Interviewer: The target is a Toprim domain-containing protein from unclassified Candidatus Bathyarchaeota.

Target sequence: MGVPIIVEGVNDLKALSKLNVRGDIILAKASGKTLLGLLREIEGRSKPEVILLLDFDRRGREWTRLLVENLERDRIKPNITYWRELRNLAGREVKDIEGLSTCVETLKRRVKRA

Starting antibody VH and VL, each numbered sequentially: VH: EVQLQQSGPVLVKPGASVKISCKASGYTFEFLNMHWVRQSNGKSLEWIGRIYPYDDDTSYKHNFKDKASLTVDKSSSTAYMELHSLTSEDSAVYYCARDFFSYWGQGTTLTVSS VL: QAVVTQESALTTSPGETVTLTCRSSTGLETTNHYVNWVQEKPDHLFTGLIAGLLRRVPGVPARFSGSLIGDKAALTITGAQTEDEAIYFCALQNSDYAVFGGGTKLTVL

Here is the predicted structure of the unmutated complex.
């Protein structure tokens, strides 16, 4: 079963596509979408888990806080493990090719449809 | 389900420091701010500051920047507020509250007396 | 720096609809604040009512609702009950800080 992935915008979608990550990818900040509308989209997937990959900036953190507050109320587990790992890698001066590759392969397995 | 359990009442002399704890349970501790608020005699609430447990990022109200220090222990899901250089004007009930003020601790009474 | 203003007191009767308001000196739309509502009952019992995206906290009765009306935030109690007699605070927050209003004492007679 594919776990939906929430990314911030179209550039994030393009980045995941270049890494051959396919699946149910939802854009958080599409034109005209509200955070409540995003919650409805996530809830409509009827999945017990969602992967959050919002940006590391102040606005992405704000939306992450609001999503966590609301998704746990609805008993949907917000998975931020990959956010943590990607943030750690992005903060390094030298790329960790094995770590990046492992994170990407794990993400691909979680987002494939069954 | 969500519970915030604070440490017990404290009686100290002027000039002392005190550390108040707030043990959280029933939610994903790392990804919601923990706020600290005090209520002195009268009905007003004073926001002191907040901490984001994921990366220890803090923000304080201007007049509390030298008075309060916020920390967390992620392994025990516990937030701490240390109050420094106490005076009788710091006597109040101190609360921890989860992000968006959705859940509150029971309060910790601090009395600063000669 | 924002100043949050609430009515100091309101009186209602059981079964009536009452609306409490919350206004920011810097405006709600221009500061990107999220409005939260909190109830204080005797013995300093604080309970979140409306949190985050104007949604009720789990367990809060459906008679409580939050909304934005122009430059104000509003807490509406549809069909007030005697146990709703309490002090109600609004809190405006963004990612960096929060500000509480002075609280509204609601009396239900």
């Amino acid at each position: 079963m594919g776990v939906p992935i929430i990314v911030e915008g179209v550039n994030d979608l393009k980045a995941l596509s270049k890494l051959n990550v396919r699946g149910d990818i939802i854009l958080a900040k599409a034109s005209g979408k509200t955070l409540l509308g995003l919650l409805r989209e996530i809830e409509g997937r009827s999945k017990p888990e969602v992967i959050l990959l919002l940006d590391f900036d102040r606005r992405g953190r704000e939306w992450t806080r609001l999503l966590v507050e609301n998704l746990e109320r609805d008993r949907i587990k917000p998975n931020i493990t990959y956010w943590r790992e990607l943030r750690n890698l992005a903060g390094r001066e030298v790329k960790d090719i094995e770590g990046l590759s492992t994170c990407v392969e794990t993400l691909k397995r979680r987002v494939k449809r069954a | 389900e969500v519970q915030l359990q604070q440490s017990g009442p404290v009686l100290v002399k002027p000039g002392a420091s005190v550390k108040i704890s707030c043990k959280a349970s029933g939610y994903t501790f790392e990804f919601l701010n923990m706020h600290w608020v005090r209520q002195s005699n009268g009905k007003s609430l004073e926001w002191i500051g907040r901490i984001y447990p994921y990366d220890d990022d803090t923000s304080y109200k201007h007049n509390f920047k030298d008075k309060a220090s916020l920390t967390v222990d992620k392994s025990s899901s516990t937030a701490y507020m240390e109050l420094h250089s106490l005076t009788s004007e710091d006597s109040a009930v101190y609360y921890c509250a989860r992000d968006f003020f959705s859940y509150w601790g029971q309060g910790t009474t601090l009395t600063v007396s000669s | 720096q924002a100043v949050v203003t609430q009515e100091s007191a309101l009186t209602t009767s059981p079964g009536e609809t009452v609306t409490l308001t919350c206004r920011s000196s810097t405006g709600l739309e221009t500061t990107n604040h999220y409005v939260n509502w909190v109830q204080e009952k005797p013995d300093h019992l604080f309970t979140g009512l409306i949190a985050g995206l104007l949604r009720r906290v789990p367990g809060v009765p459906a008679r409580f609702s939050g909304s934005l009306i122009g430059d104000k935030a509003a807490l509406t109690i549809t069909g007030a009950q005697t146990e709703d007699e309490a002090i109600y605070f609004c809190a405006l927050q963004n990612s960096d800080y929060a500000v509480f209003g002075g609280g509204t004492k609601l009396t239900v007679l």

Designer: All structures and binding outcomes here are computational estimates, not measurements.

Interviewer: The first mutant is VH N33Y, in CDR-H1. What does it do?

Designer: The asparagine rests against target R65, and replacing it is predicted to improve binding. Tyrosine keeps that contact, perhaps covering more of the arginine, while VH Y52 and R50 now approach target R61. This becomes the working design.

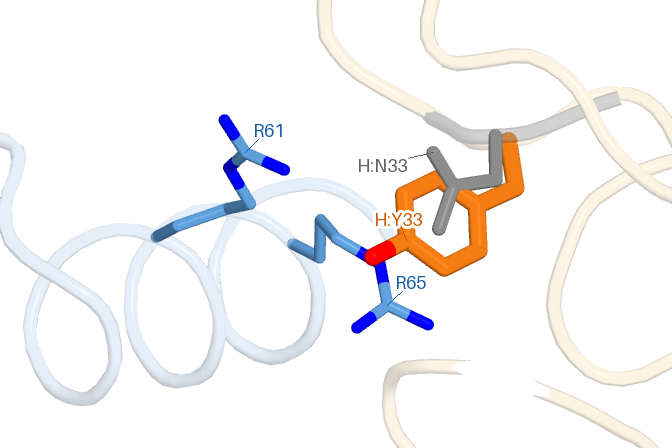
VH N33Y beside target R61 and R65, with the old side chain gray, the new one orange and target residues blue. In every panel, a dashed line is a polar contact in that particular model; the text counts only contacts that most of the models share.

Interviewer: What about VH Y33S with VL D96R?

Designer: The tyrosine lies against target R65, and the CDR-L3 aspartate pairs with target R58. This mutant underperforms in silico. Serine hardly reaches R65, and the new arginine finds no lasting partner. Either loss could be responsible.

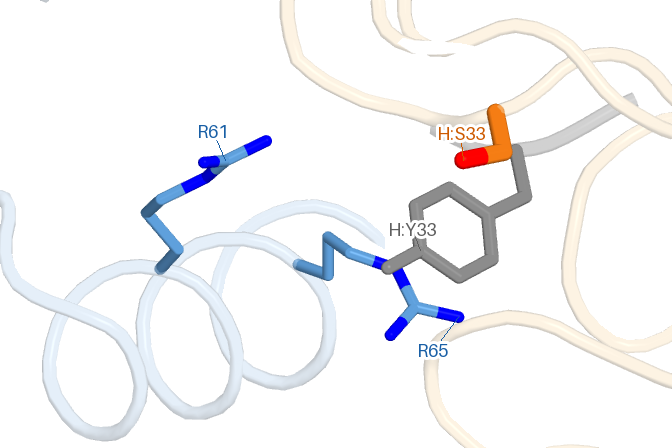
VH Y33S with target R61 and R65.

Interviewer: And VH Y54E with VL G52S?

Designer: That CDR-H2 tyrosine contacts target F56 and R84, while the CDR-L2 glycine grazes target L66. Together the swaps outperform the working design in silico, so both stay. Glutamate meets target W83 and forms a salt bridge with R87, and serine hydrogen-bonds to target N70. Either or both may help.

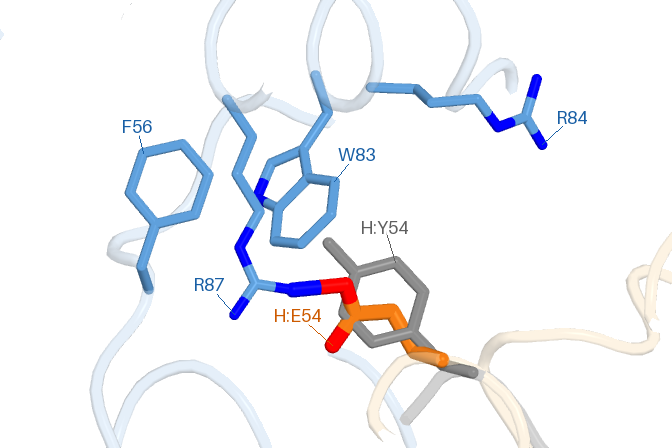
VH Y54E with target F56, W83, R84 and R87.

Interviewer: How does VL L53F fare?

Designer: Leucine sits against target L35 and L36. Predicted binding is about the same, so leucine stays. Phenylalanine also reaches target L66 and N70, but this hydrophobic patch seems adequately covered already.

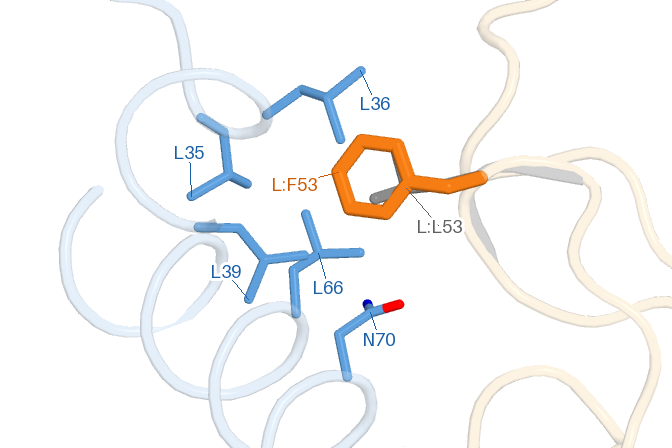
VL L53F with target L35, L36, L39, L66 and N70.

Interviewer: And VL Y34M, in CDR-L1?

Designer: Tyrosine leans on target L66. The mutant roughly matches the working design in silico and is not kept. Methionine touches the same leucine, suggesting that a ring is optional.

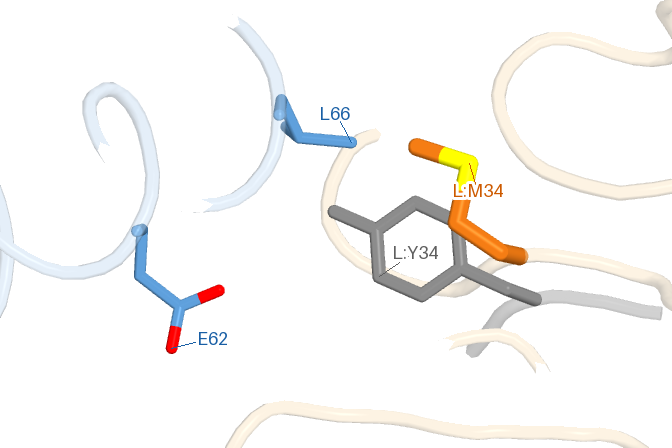
VL Y34M with target E62 and L66.

Interviewer: What happens with VH Y33Q plus VL S52F?

Designer: Tyrosine covers target R65, and serine hydrogen-bonds to target N70. The pair is predicted to impair binding severely. Glutamine retains R65, adding a hydrogen bond, while phenylalanine contacts target L35, L66 and N70 without serine's bond. VL L53 loses target L35, and VH D57 loses target R61. Crowding is plausible, but neither swap can be singled out.

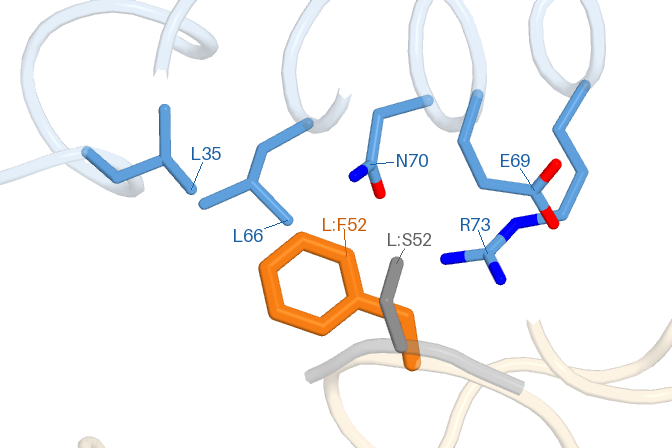
VL S52F with target L35, L66, E69, N70 and R73.

Interviewer: And VL S52E alone?

Designer: Again this replaces the serine bonded to target N70, and the mutant underperforms in silico. Glutamate preserves the bond but brings negative charge near target E69, and VL L53 loses target L35. Repulsion and extra bulk may both count.

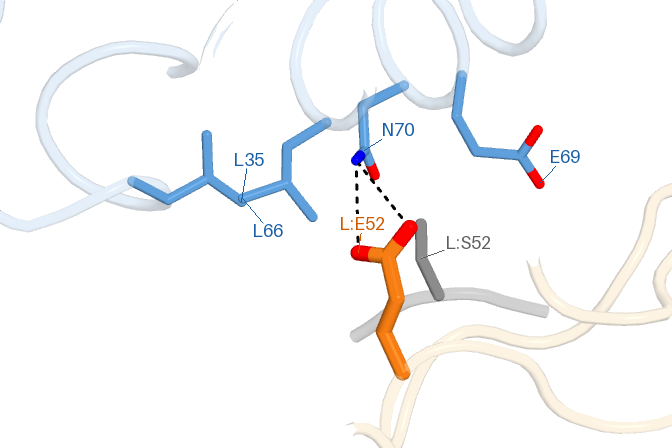
VL S52E with target L35, L66, E69 and N70.

Interviewer: What does VL P58G change?

Designer: Proline rests on target R73. Predicted binding hardly moves, and proline is retained. Glycine only brushes R73, so that packing probably contributes little.

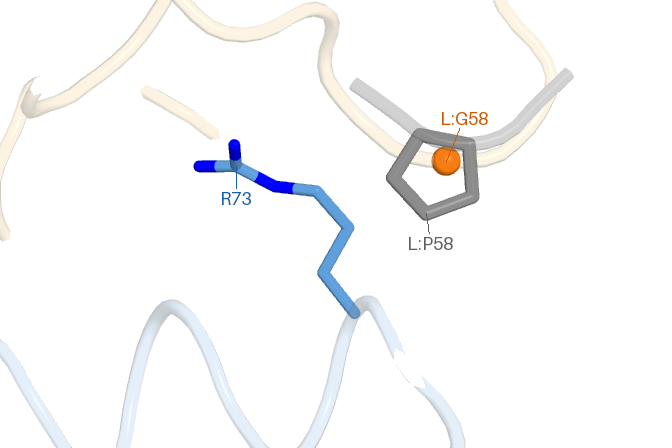
VL P58G with target R73.

Interviewer: How about VH E54Q?

Designer: Glutamate touches target W83 and pairs with R87. The computed outcome is essentially level, so glutamate remains. Glutamine keeps W83 without the salt bridge, suggesting that the charge is dispensable.

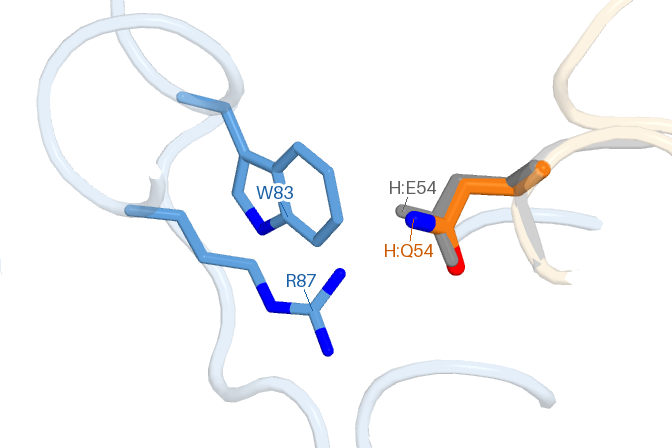
VH E54Q with target W83 and R87.

Interviewer: And VH T28F, in CDR-H1?

Designer: Threonine hydrogen-bonds to target E72 and touches I80. The swap is about neutral in silico and is set aside. Phenylalanine instead lies against target V68 and P78, perhaps trading polar bonds for comparable hydrophobic contact.

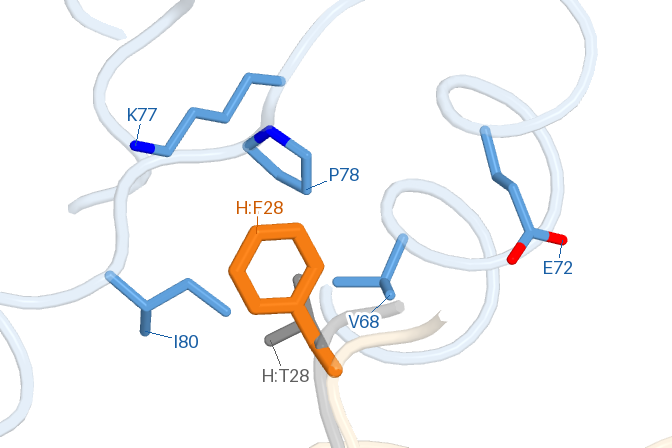
VH T28F with target V68, E72, K77, P78 and I80.

Interviewer: Next door, what about VH Y27A?

Designer: This tyrosine scarcely contacts target E72. Removing it is predicted to impair binding drastically. No reliable bound arrangement emerges, which so faint a contact cannot explain. The ring may support the shape of CDR-H1.

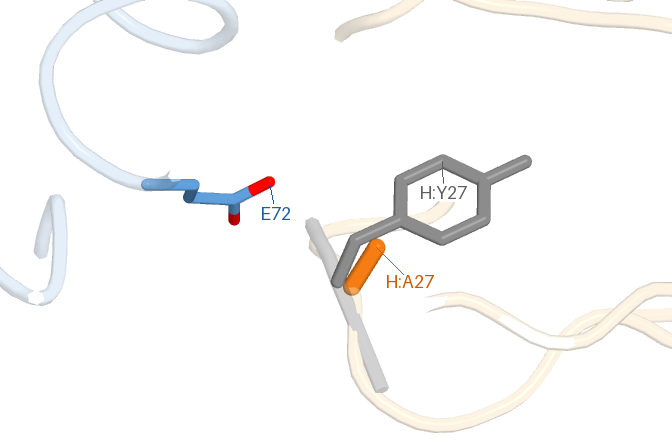
VH Y27A, laid onto the working design's pose, with target E72.

Interviewer: What does VH F31E do?

Designer: Phenylalanine nestles against target T64, I80 and W83. The mutant underperforms by a wide margin in silico. Glutamate touches target V68 and I80 and pairs with R84, but leaves T64 and W83. VH E54 also loses W83, and VH Y52 loses target R65. A charge probably suits this largely hydrophobic patch poorly.

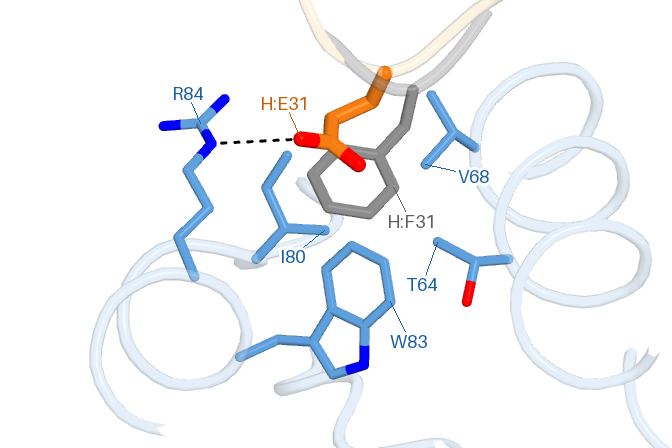
VH F31E with target T64, V68, I80, W83 and R84.

Interviewer: And VH Y52A, in CDR-H2?

Designer: The ring lies along target R61 and R65. Alanine is predicted to impair binding. It makes no stable contact, and target R61 switches its salt bridge from VH D57 to VH E54. The ring likely provides useful surface for both arginines.

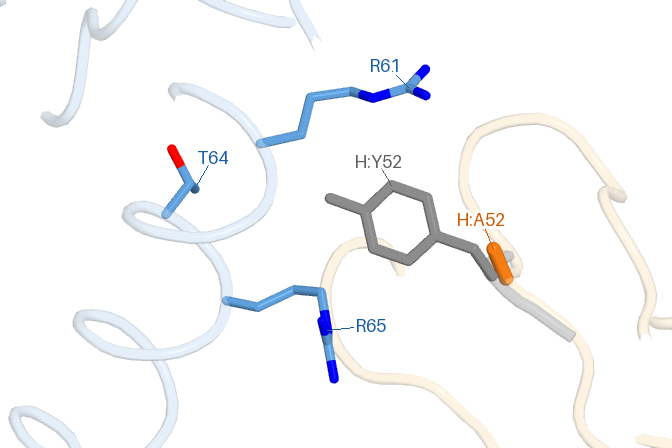
VH Y52A with target R61, T64 and R65.

Interviewer: How does VH F31M compare?

Designer: It replaces the phenylalanine against target T64, I80 and W83, and outperforms the working design in silico, so it is adopted. Methionine keeps those partners, and VH E30 gains contact with I80. A flexible hydrophobic chain may fit more comfortably than a rigid ring.

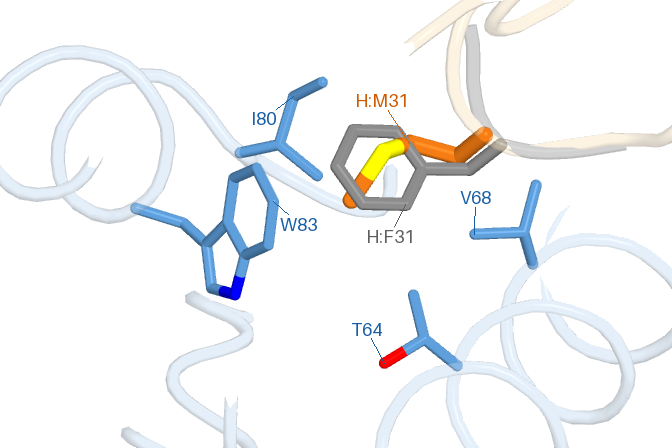
VH F31M with target T64, V68, I80 and W83.

Interviewer: And VL V35A with VL L54G?

Designer: Neither original residue consistently touches the target. Predicted binding is much the same, and the pair is left out. The replacements make no lasting contact either. VL Y34 loses target L66, apparently at little cost.

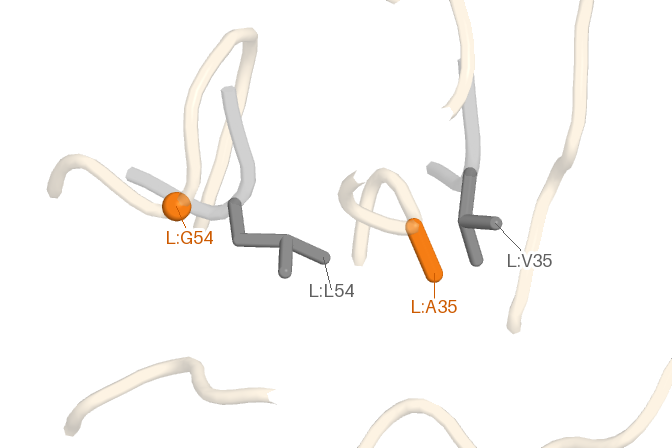
VL V35A and L54G, with no target residue near enough to draw.

Interviewer: Which design comes out best overall?

Designer: The one carrying VH F31M, N33Y and Y54E with VL G52S. It far outperforms the start in silico, with a confidently modelled interface.

Its sequences are: VH: EVQLQQSGPVLVKPGASVKISCKASGYTFEMLYMHWVRQSNGKSLEWIGRIYPEDDDTSYKHNFKDKASLTVDKSSSTAYMELHSLTSEDSAVYYCARDFFSYWGQGTTLTVSS VL: QAVVTQESALTTSPGETVTLTCRSSTGLETTNHYVNWVQEKPDHLFTGLIASLLRRVPGVPARFSGSLIGDKAALTITGAQTEDEAIYFCALQNSDYAVFGGGTKLTVL

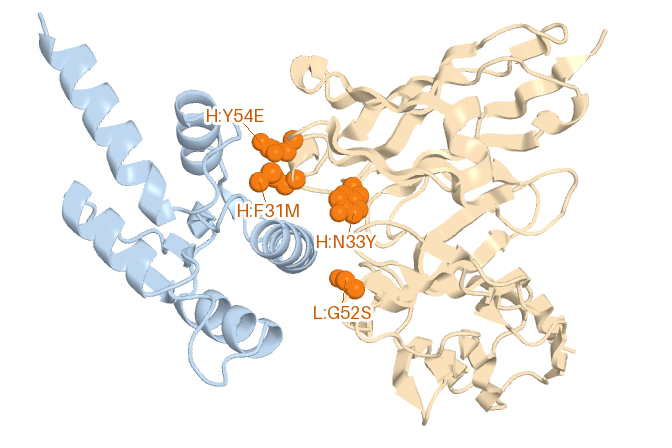
The final complex, with the target pale blue, the binder pale orange and side chains that differ from the start as orange spheres.

Interviewer: What does this target want from a binder?

Designer: The predictions favor tyrosines at VH 33 and 52, against target R65 and R61, and a hydrophobic residue at VH 31, preferably methionine, against target T64, I80 and W83. They also favor keeping VH Y27, and a small polar residue at VL 52 facing target N70.

In the model, VH D99 and R98 pair with target R65 and E69, and VH F100 lies between them and target L66, though none was varied. VH 28 and 54 and VL 34, 53 and 58 tolerate the alternatives tried.

The predictions argue against shrinking VH Y27 or Y52 to alanine, and against glutamate at VH 31 or VL 52. Extra contacts or a new salt bridge do not by themselves improve predicted binding.